Nanobody design against a BrnT family toxin from Moraxella

Target sequence: MNQTHIINDITFEWDSNKALLISKTHGVTFQECATILFNPTTITKQDYRDYGERRFISTGCSDKARILTVVWTERYDKIRLITGFLASKDQIKEFYYG

Starting nanobody, numbered sequentially along the chain: QVQLQESGGGTVQPGGSLKLSCSAAPELISRIFGMGWFRQAPGQEREFVAGISLKGGLTYYADSVKGRFTISRDNAMNAVYLQMNSVKAEDTAVYYCAAGSSAIIRYPDSANYYWGQGTQVTVSS

Modelled complex:
Amino acid sequence: MNQTHIINDITFEWDSNKALLISKTHGVTFQECATILFNPTTITKQDYRDYGERRFISTGCSDKARILTVVWTERYDKIRLITGFLASKDQIKEFYYG
Amino acid sequence: QVQLQESGGGTVQPGGSLKLSCSAAPELISRIFGMGWFRQAPGQEREFVAGISLKGGLTYYADSVKGRFTISRDNAMNAVYLQMNSVKAEDTAVYYCAAGSSAIIRYPDSANYYWGQGTQVTVSS
């Protein structure tokens, strides 16, 4: 089941079962994940693996001052959040040092 | 080196139209995922106008310009455009192009964006 969330006129969506899963396994919510996409310090890469859609991986600081990695895609007028978790050591290194 | 270059500013009458352009240097393209337009009138803080994601083309607008302004992109030219229609006196400002590694370009004074030098738009009778 899809849930939607609007921040500053940008619509985010996600699967509700996935939201429960990442809350239990990673201690993050998709609401927090969305906030990194507004943060100017966030870095983004395209994930070139073939999922039948273009996926992006962003690493950035959330509104709770945590460094998260968020996997997302664009669907016409929305950003779909696919998963999110606390950034790995390598991702934190890339975030701070490029 | 100029990494973002705005053009198209000028004087326009109320109700008129103007098209702004911003081009990104080729070496910047691999590092940016979003571009947007901001504006600053004398004595005011810089404010967000419109933004676009560079990979999927998601567009978003400040409420004050919705329905009047359209942001678009040309991937072949590494450029974004701001079509300003039905302009009003309150649209008078210096317009700045910004680009960054975030898909959403909405924070008006970030040192982490690349910024153009600005182009003046003046709405006067």

All structures and binding effects here are model predictions, and experiments might show something different.

1. The predicted affinity of the G56Q, A103Q, N112G variant, set against the starting design, comes out far behind. It has no reliable pose. Originally the binder's Gly56 grazes target Glu74, Ala103 rests on target Trp72, and Asn112 lies against target Pro40. Glutamine may crowd either small site, but the edits cannot be separated.

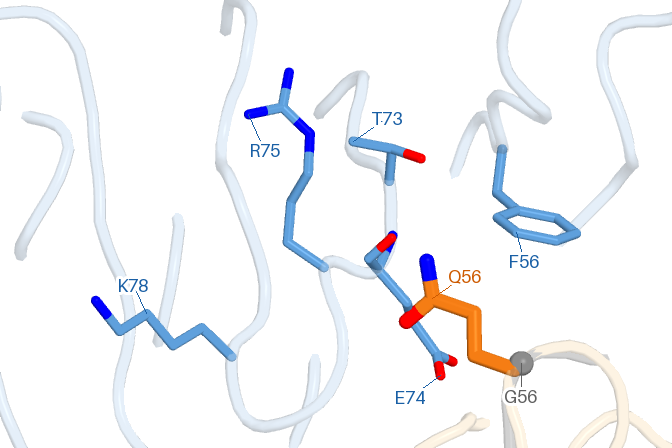
G56Q laid onto the earlier pose near target Phe56 and Glu74, with the old side chain gray, the new one orange and target residues blue. Here and below, any dashes link polar atoms that lie close in one sampled model; the discussion ignores those that don't recur across predictions.

2. L58F with S102L is predicted to impair binding severely. The binder's Leu58, in CDR2, normally sits against target Asp77 and Ile79, with a backbone hydrogen bond to Glu74. Its Ser102, in CDR3, bonds to the backbone of target Leu37. Both edits add bulk, one removes a hydroxyl, and the variant cannot be placed with confidence.

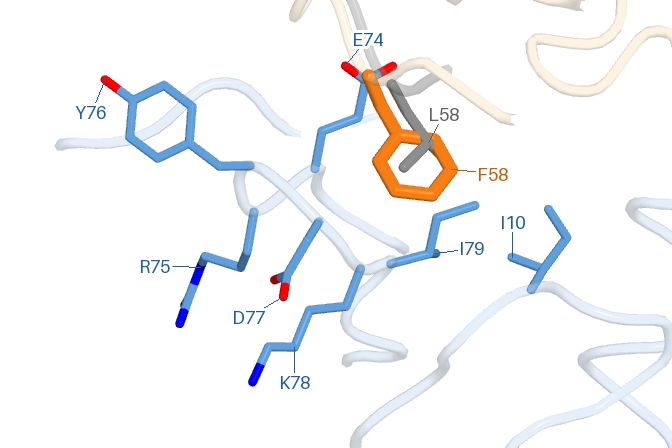
L58F with target Ile10, Glu74, Asp77 and Ile79.

3. Our model estimates that L58Y with S102L greatly diminishes binding. Again no dependable pose emerges. This trial shares with the previous one both the leucine at binder position 102 and an aromatic ring at 58, so either could be the obstacle.

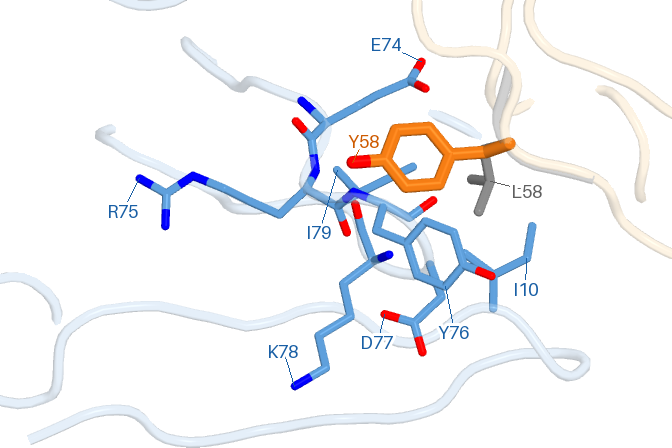
L58Y laid onto the earlier pose, with target Ile10, Glu74, Asp77 and Ile79.

4. The computed affinity of the G57D, I104N variant falls far behind the running best, still the starting design. The binder's Ile104 had nestled among target Ile10, Leu37, Phe38 and Ile79, a greasy patch ill suited to asparagine. Aspartate at 57 also puts negative charge where glycine brushed target Glu74. Both are plausible liabilities, though the pose is too uncertain to tell.

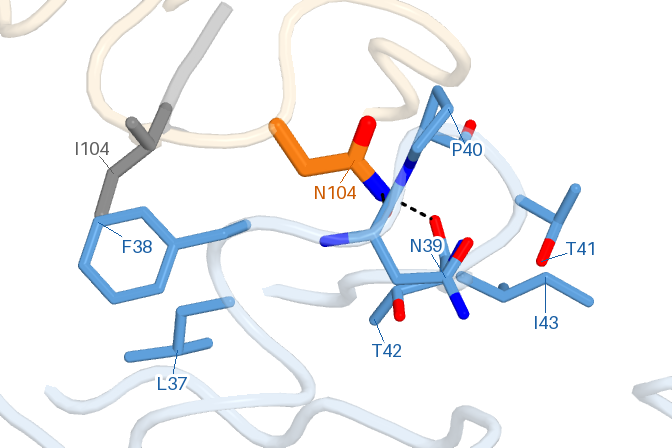
I104N with target Leu37, Phe38, Asn39 and Pro40.

5. A103D is predicted to weaken binding sharply. This edit alone leaves the model unable to settle on a pose. The binder's Ala103 presents a methyl group to target Trp72, and I would infer that a larger, charged group fits poorly there, since shielding a carboxylate from water is costly.

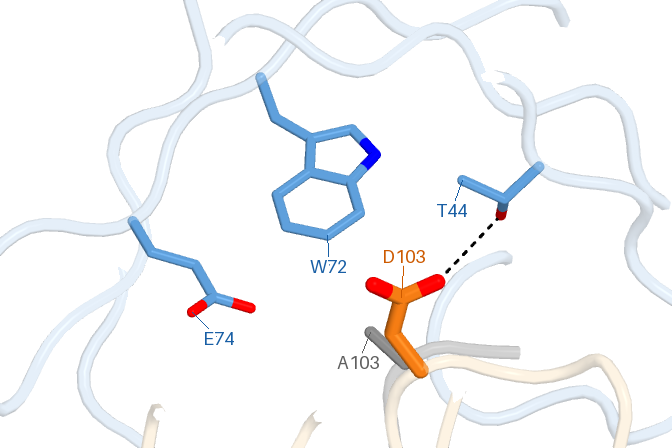
A103D with target Thr44, Trp72 and Glu74.

6. Our model estimates that F33Y, Y60S and N112L together cause a large loss of binding. The binder's Phe33, in CDR1, had lain across target Thr44, Lys45 and Phe56, its Tyr60 against Ile10, and its Asn112 against Pro40. The added hydroxyl at 33 or the missing ring at 60 could matter, but there is no trustworthy complex to inspect.

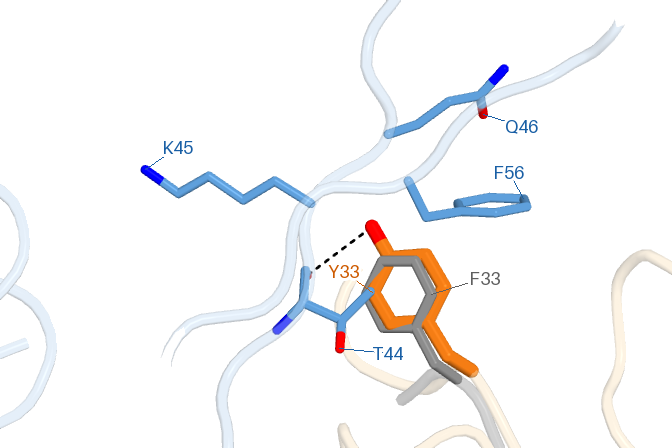
F33Y with target Thr44, Lys45, Gln46 and Phe56.

7. The modelled affinity of the Y113F variant comes out far behind the running best. The binder's Tyr113 leans on target Pro40, which phenylalanine ought to manage too, yet the pose becomes unreliable. The contacts do not explain this; perhaps the hydroxyl helps hold CDR3 in shape.

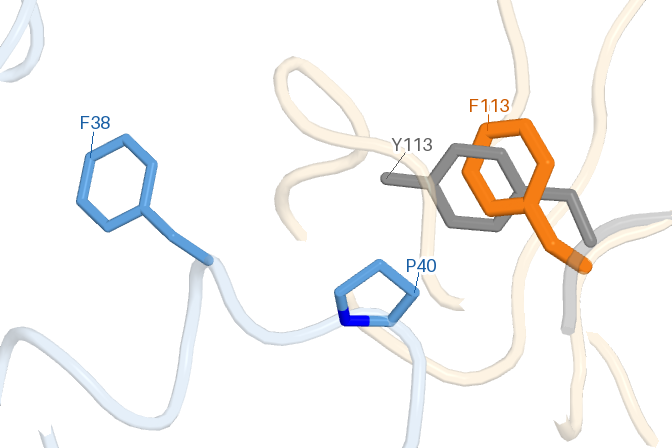
Y113F laid onto the earlier pose, with target Phe38 and Pro40.

8. Y107A with N112D is predicted to improve binding. The binder's Ala107 still touches target Pro40, so that contact does not require a ring. Its Asp112, much the same size as asparagine, keeps Pro40 and also reaches target Thr41. That broader contact may help, although neither edit is tested alone. Both are carried forward.

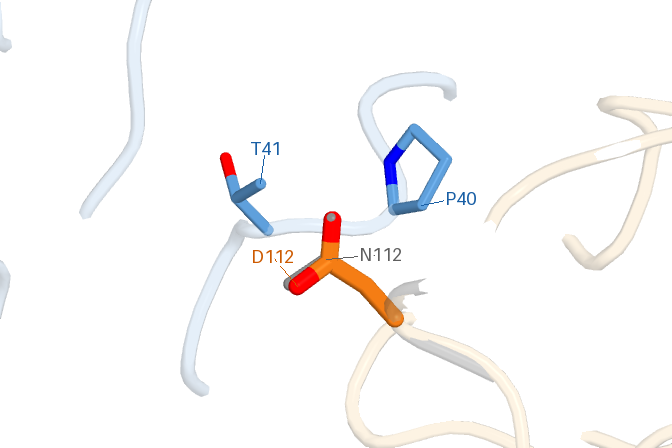
N112D with target Pro40 and Thr41.

9. Our model estimates that G57R greatly boosts binding. Where glycine only skimmed target Glu74, the binder's Arg57 lies along target Tyr76. Arginine suits aromatic rings, and nearby target Glu74 and Asp77 may welcome its charge. CDR2 also resettles: the backbones of Leu54 and Lys55 bond to target Glu74, and Leu54 takes over from Lys55 against target Phe56. Backbone bonds from binder Lys55 to target Arg54 and from binder Tyr61 to target Asp9 disappear. The gain may reflect the whole rearrangement, and Arg57 joins the running best.

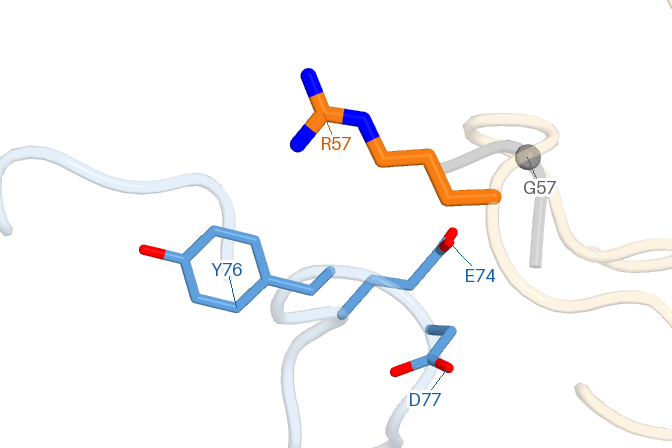
G57R with target Glu74, Tyr76 and Asp77.

10. The predicted affinity of the L58I variant comes out about even with the running best. The binder's Leu58 now touches target Ile10, Asp77 and Ile79; isoleucine gives up Ile10 and picks up Glu74 and Lys78. Either aliphatic shape appears to serve, and leucine stays.

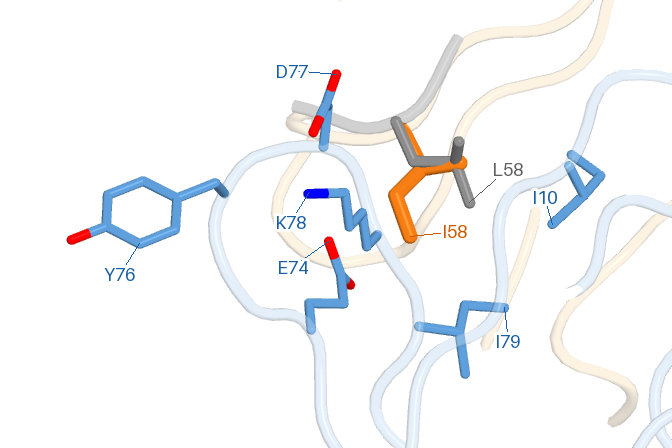
L58I with target Ile10, Glu74, Asp77, Lys78 and Ile79.

11. K55S, S101R and A103P together are predicted to improve binding. The binder's Ser55 keeps the backbone bond to target Glu74 and adds one from its hydroxyl, while Leu54 loses its own. Arg101 gives up serine's side-chain bonds to the backbone of target Thr42 and Thr44, but rests on Ile43 and pairs main chain to main chain with Thr44. Pro103, compact and nonpolar, extends the Trp72 contact to target Leu37 and may stiffen the loop. Alongside, binder Ser102 bonds to the backbone of target Asn39, and Ile104 reaches target Phe12. The credit cannot be divided, and all three edits are kept.

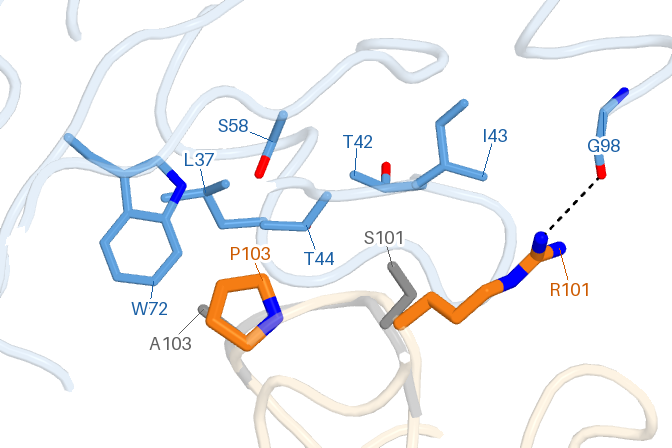
S101R and A103P with target Leu37, Thr42, Ile43, Thr44 and Trp72.

12. Our model estimates that R101T leaves binding essentially unchanged. Threonine loses the contact with target Ile43 but bonds to the backbone of Thr42, and the main-chain pairing with Thr44 survives. The binder's Ser102 also gains contact with target Pro40 and a backbone bond to Thr42. Arginine's length and charge therefore look dispensable, although it remains in the running best.

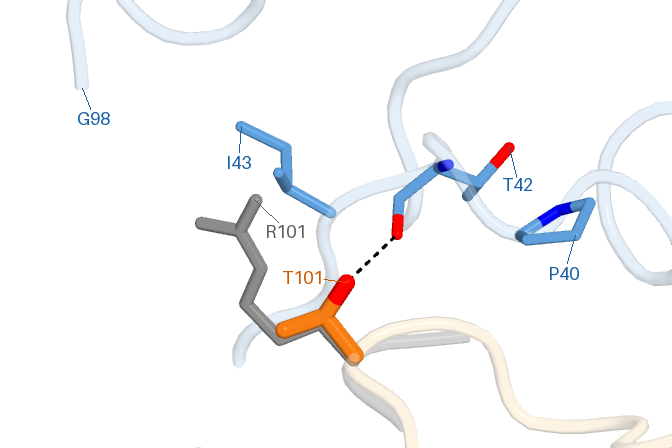
R101T with target Pro40, Thr42 and Ile43.

13. The computed affinity of the S55A, R106Y, D112L variant comes out far behind the running best. The binder's Ala55 loses the hydrogen bonds to target Glu74, while its Arg57 leaves target Tyr76 and Leu58 leaves Asp77. Tyr106 gains a hydrogen bond to target Asn8 and contact with Phe38, and Leu112 touches Pro40 and Thr41 as aspartate did. The loosened CDR2 is my main suspect, though the other edits are not cleared.

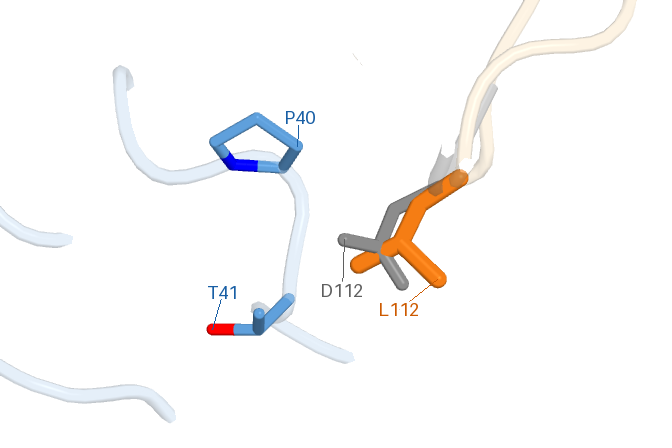
D112L with target Pro40 and Thr41.

14. I104L with Y113S is predicted to impair binding heavily. The binder's Leu104 meets the same hydrophobic target residues as isoleucine and keeps its backbone bond to Leu37. Ser113, however, scarcely reaches target Pro40, and binder Arg101 loses its main-chain pairing with target Thr44. Given trial 7, losing the tyrosine is the likelier cause, but leucine could also fit less well than its contacts suggest.

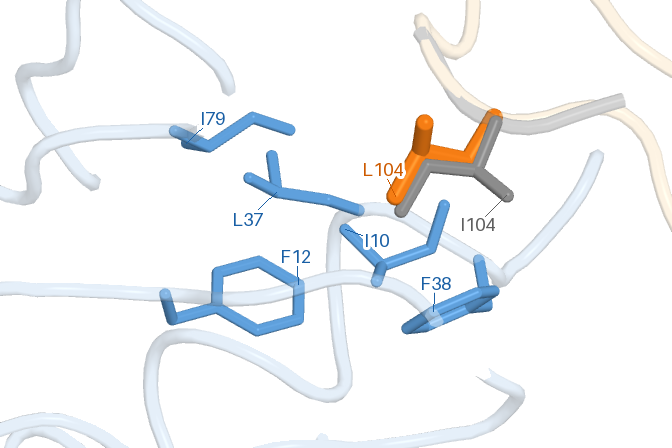
I104L with target Ile10, Phe12, Leu37, Phe38 and Ile79.

15. Our model estimates that S55F, S102N and R106M together diminish binding. The binder's Asn102 keeps the bond to target Asn39 and adds bonds to Thr42 and Thr44, while Met106 spreads from target Asn8 onto Ile10 and Phe38. Phe55 abandons target Glu74 for Phe56, which binder Leu54 vacates, though Arg57 picks up a backbone bond to Glu74. The extra CDR3 contacts may not repay the disturbance in CDR2.

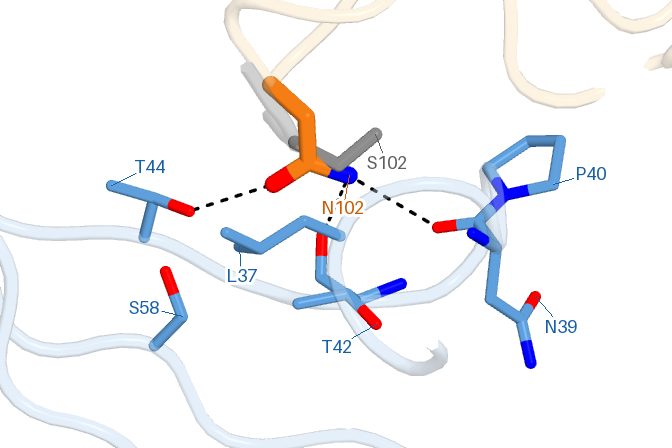
S102N with target Asn39, Thr42 and Thr44.

16. The predicted affinity of the F33I, I104H, Y113W variant falls far behind the running best, and its pose is unresolved. Isoleucine removes the binder's ring from beside target Phe56, histidine brings polarity to the hydrophobic patch around target Leu37 and Phe38, and tryptophan enlarges the ring against target Pro40. Any of these could be responsible.

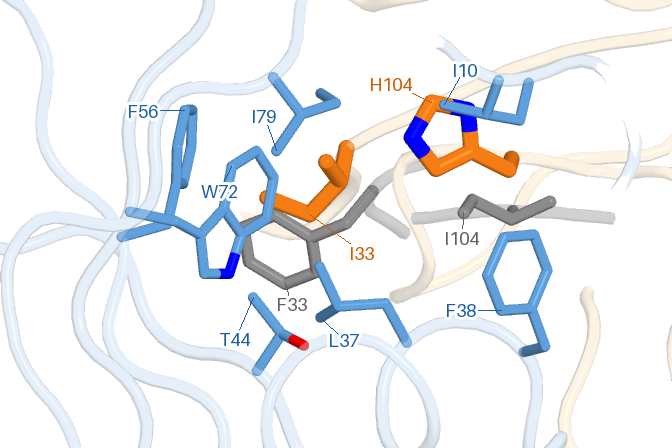
I104H and F33I with target Ile10, Leu37, Phe38, Thr44, Phe56 and Ile79.

17. S55P with Y60D is predicted to weaken binding. Proline has neither a hydroxyl nor a backbone NH to offer target Glu74, and instead touches Phe56 and Trp72 and bonds to the backbone of target Arg54 or its side chain. The binder's Gly56 takes up a bond to Glu74, but its Leu54 leaves target Phe56, Arg57 leaves Tyr76, and Ser102 loses Asn39. Asp60 still touches target Ile10, a poor partner for a charge, so both edits may contribute.

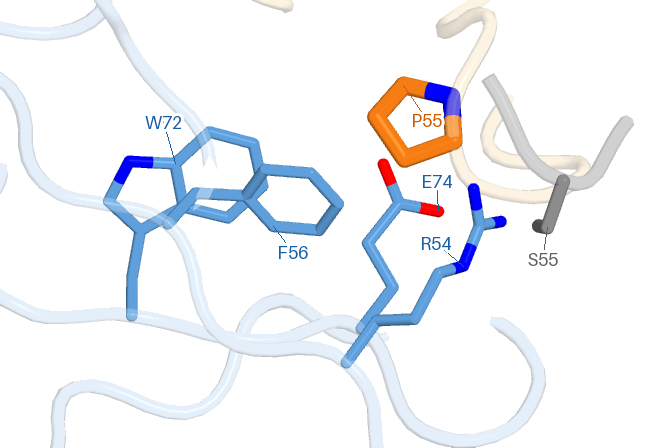
S55P with target Arg54, Phe56, Trp72 and Glu74.

18. Our model estimates that L54F with R101I greatly diminishes binding. The binder's Phe54 keeps target Phe56 and adds target Arg54. Ile101 rests on target Thr42 and Ile43 but loses the backbone bonds to Thr44, and binder Ile104 slips off target Phe12. Threonine is tolerated at 101, so branching alone is an unlikely cause; a wholly nonpolar side chain there, or the bulkier Phe54, may shift the loops.

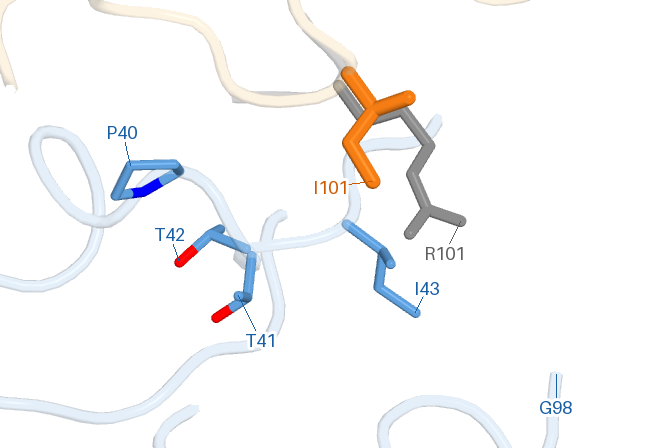
R101I with target Pro40, Thr41, Thr42 and Ile43.

The best design overall comes from trial 11 and carries K55S, G57R, S101R, A103P, Y107A and N112D. It has a confidently modelled interface and is predicted to bind far better than the start.

Final sequence: QVQLQESGGGTVQPGGSLKLSCSAAPELISRIFGMGWFRQAPGQEREFVAGISLSGRLTYYADSVKGRFTISRDNAMNAVYLQMNSVKAEDTAVYYCAAGRSPIIRAPDSADYYWGQGTQVTVSS

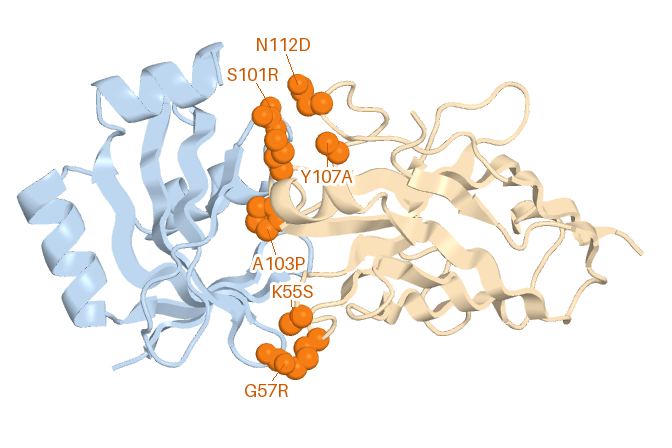
The final complex, with the target pale blue, the binder pale orange and side chains that differ from the start as orange spheres.

The predictions favor a binder whose CDR3 covers the target's hydrophobic surface: isoleucine at 104 against Ile10, Phe12, Leu37, Phe38 and Ile79, and a compact nonpolar residue at 103, proline or alanine, against Trp72. Arginine or threonine at 101 supports backbone pairing with target Thr44, with serine beside it at 102. Around target Pro40 they favor tyrosine at 113, together with the Ala107 and Asp112 pair.

In CDR2 they favor arginine at 57 against target Tyr76, the clearest single gain, along with serine at 55 bonding to target Glu74 and leucine or isoleucine at 58. The best design also retains Phe33 and Leu54 against target Phe56, Tyr60 against target Ile10, and a salt bridge from framework Lys66 to target Asp9.

The predictions argue most directly against aspartate at binder position 103 and against removing the hydroxyl of Tyr113. More tentatively, since these edits come in combinations, they disfavor polar residues at 104, leucine at 102, isoleucine at 101, rings at 58, and replacements for Ser55 that give up its hold on target Glu74.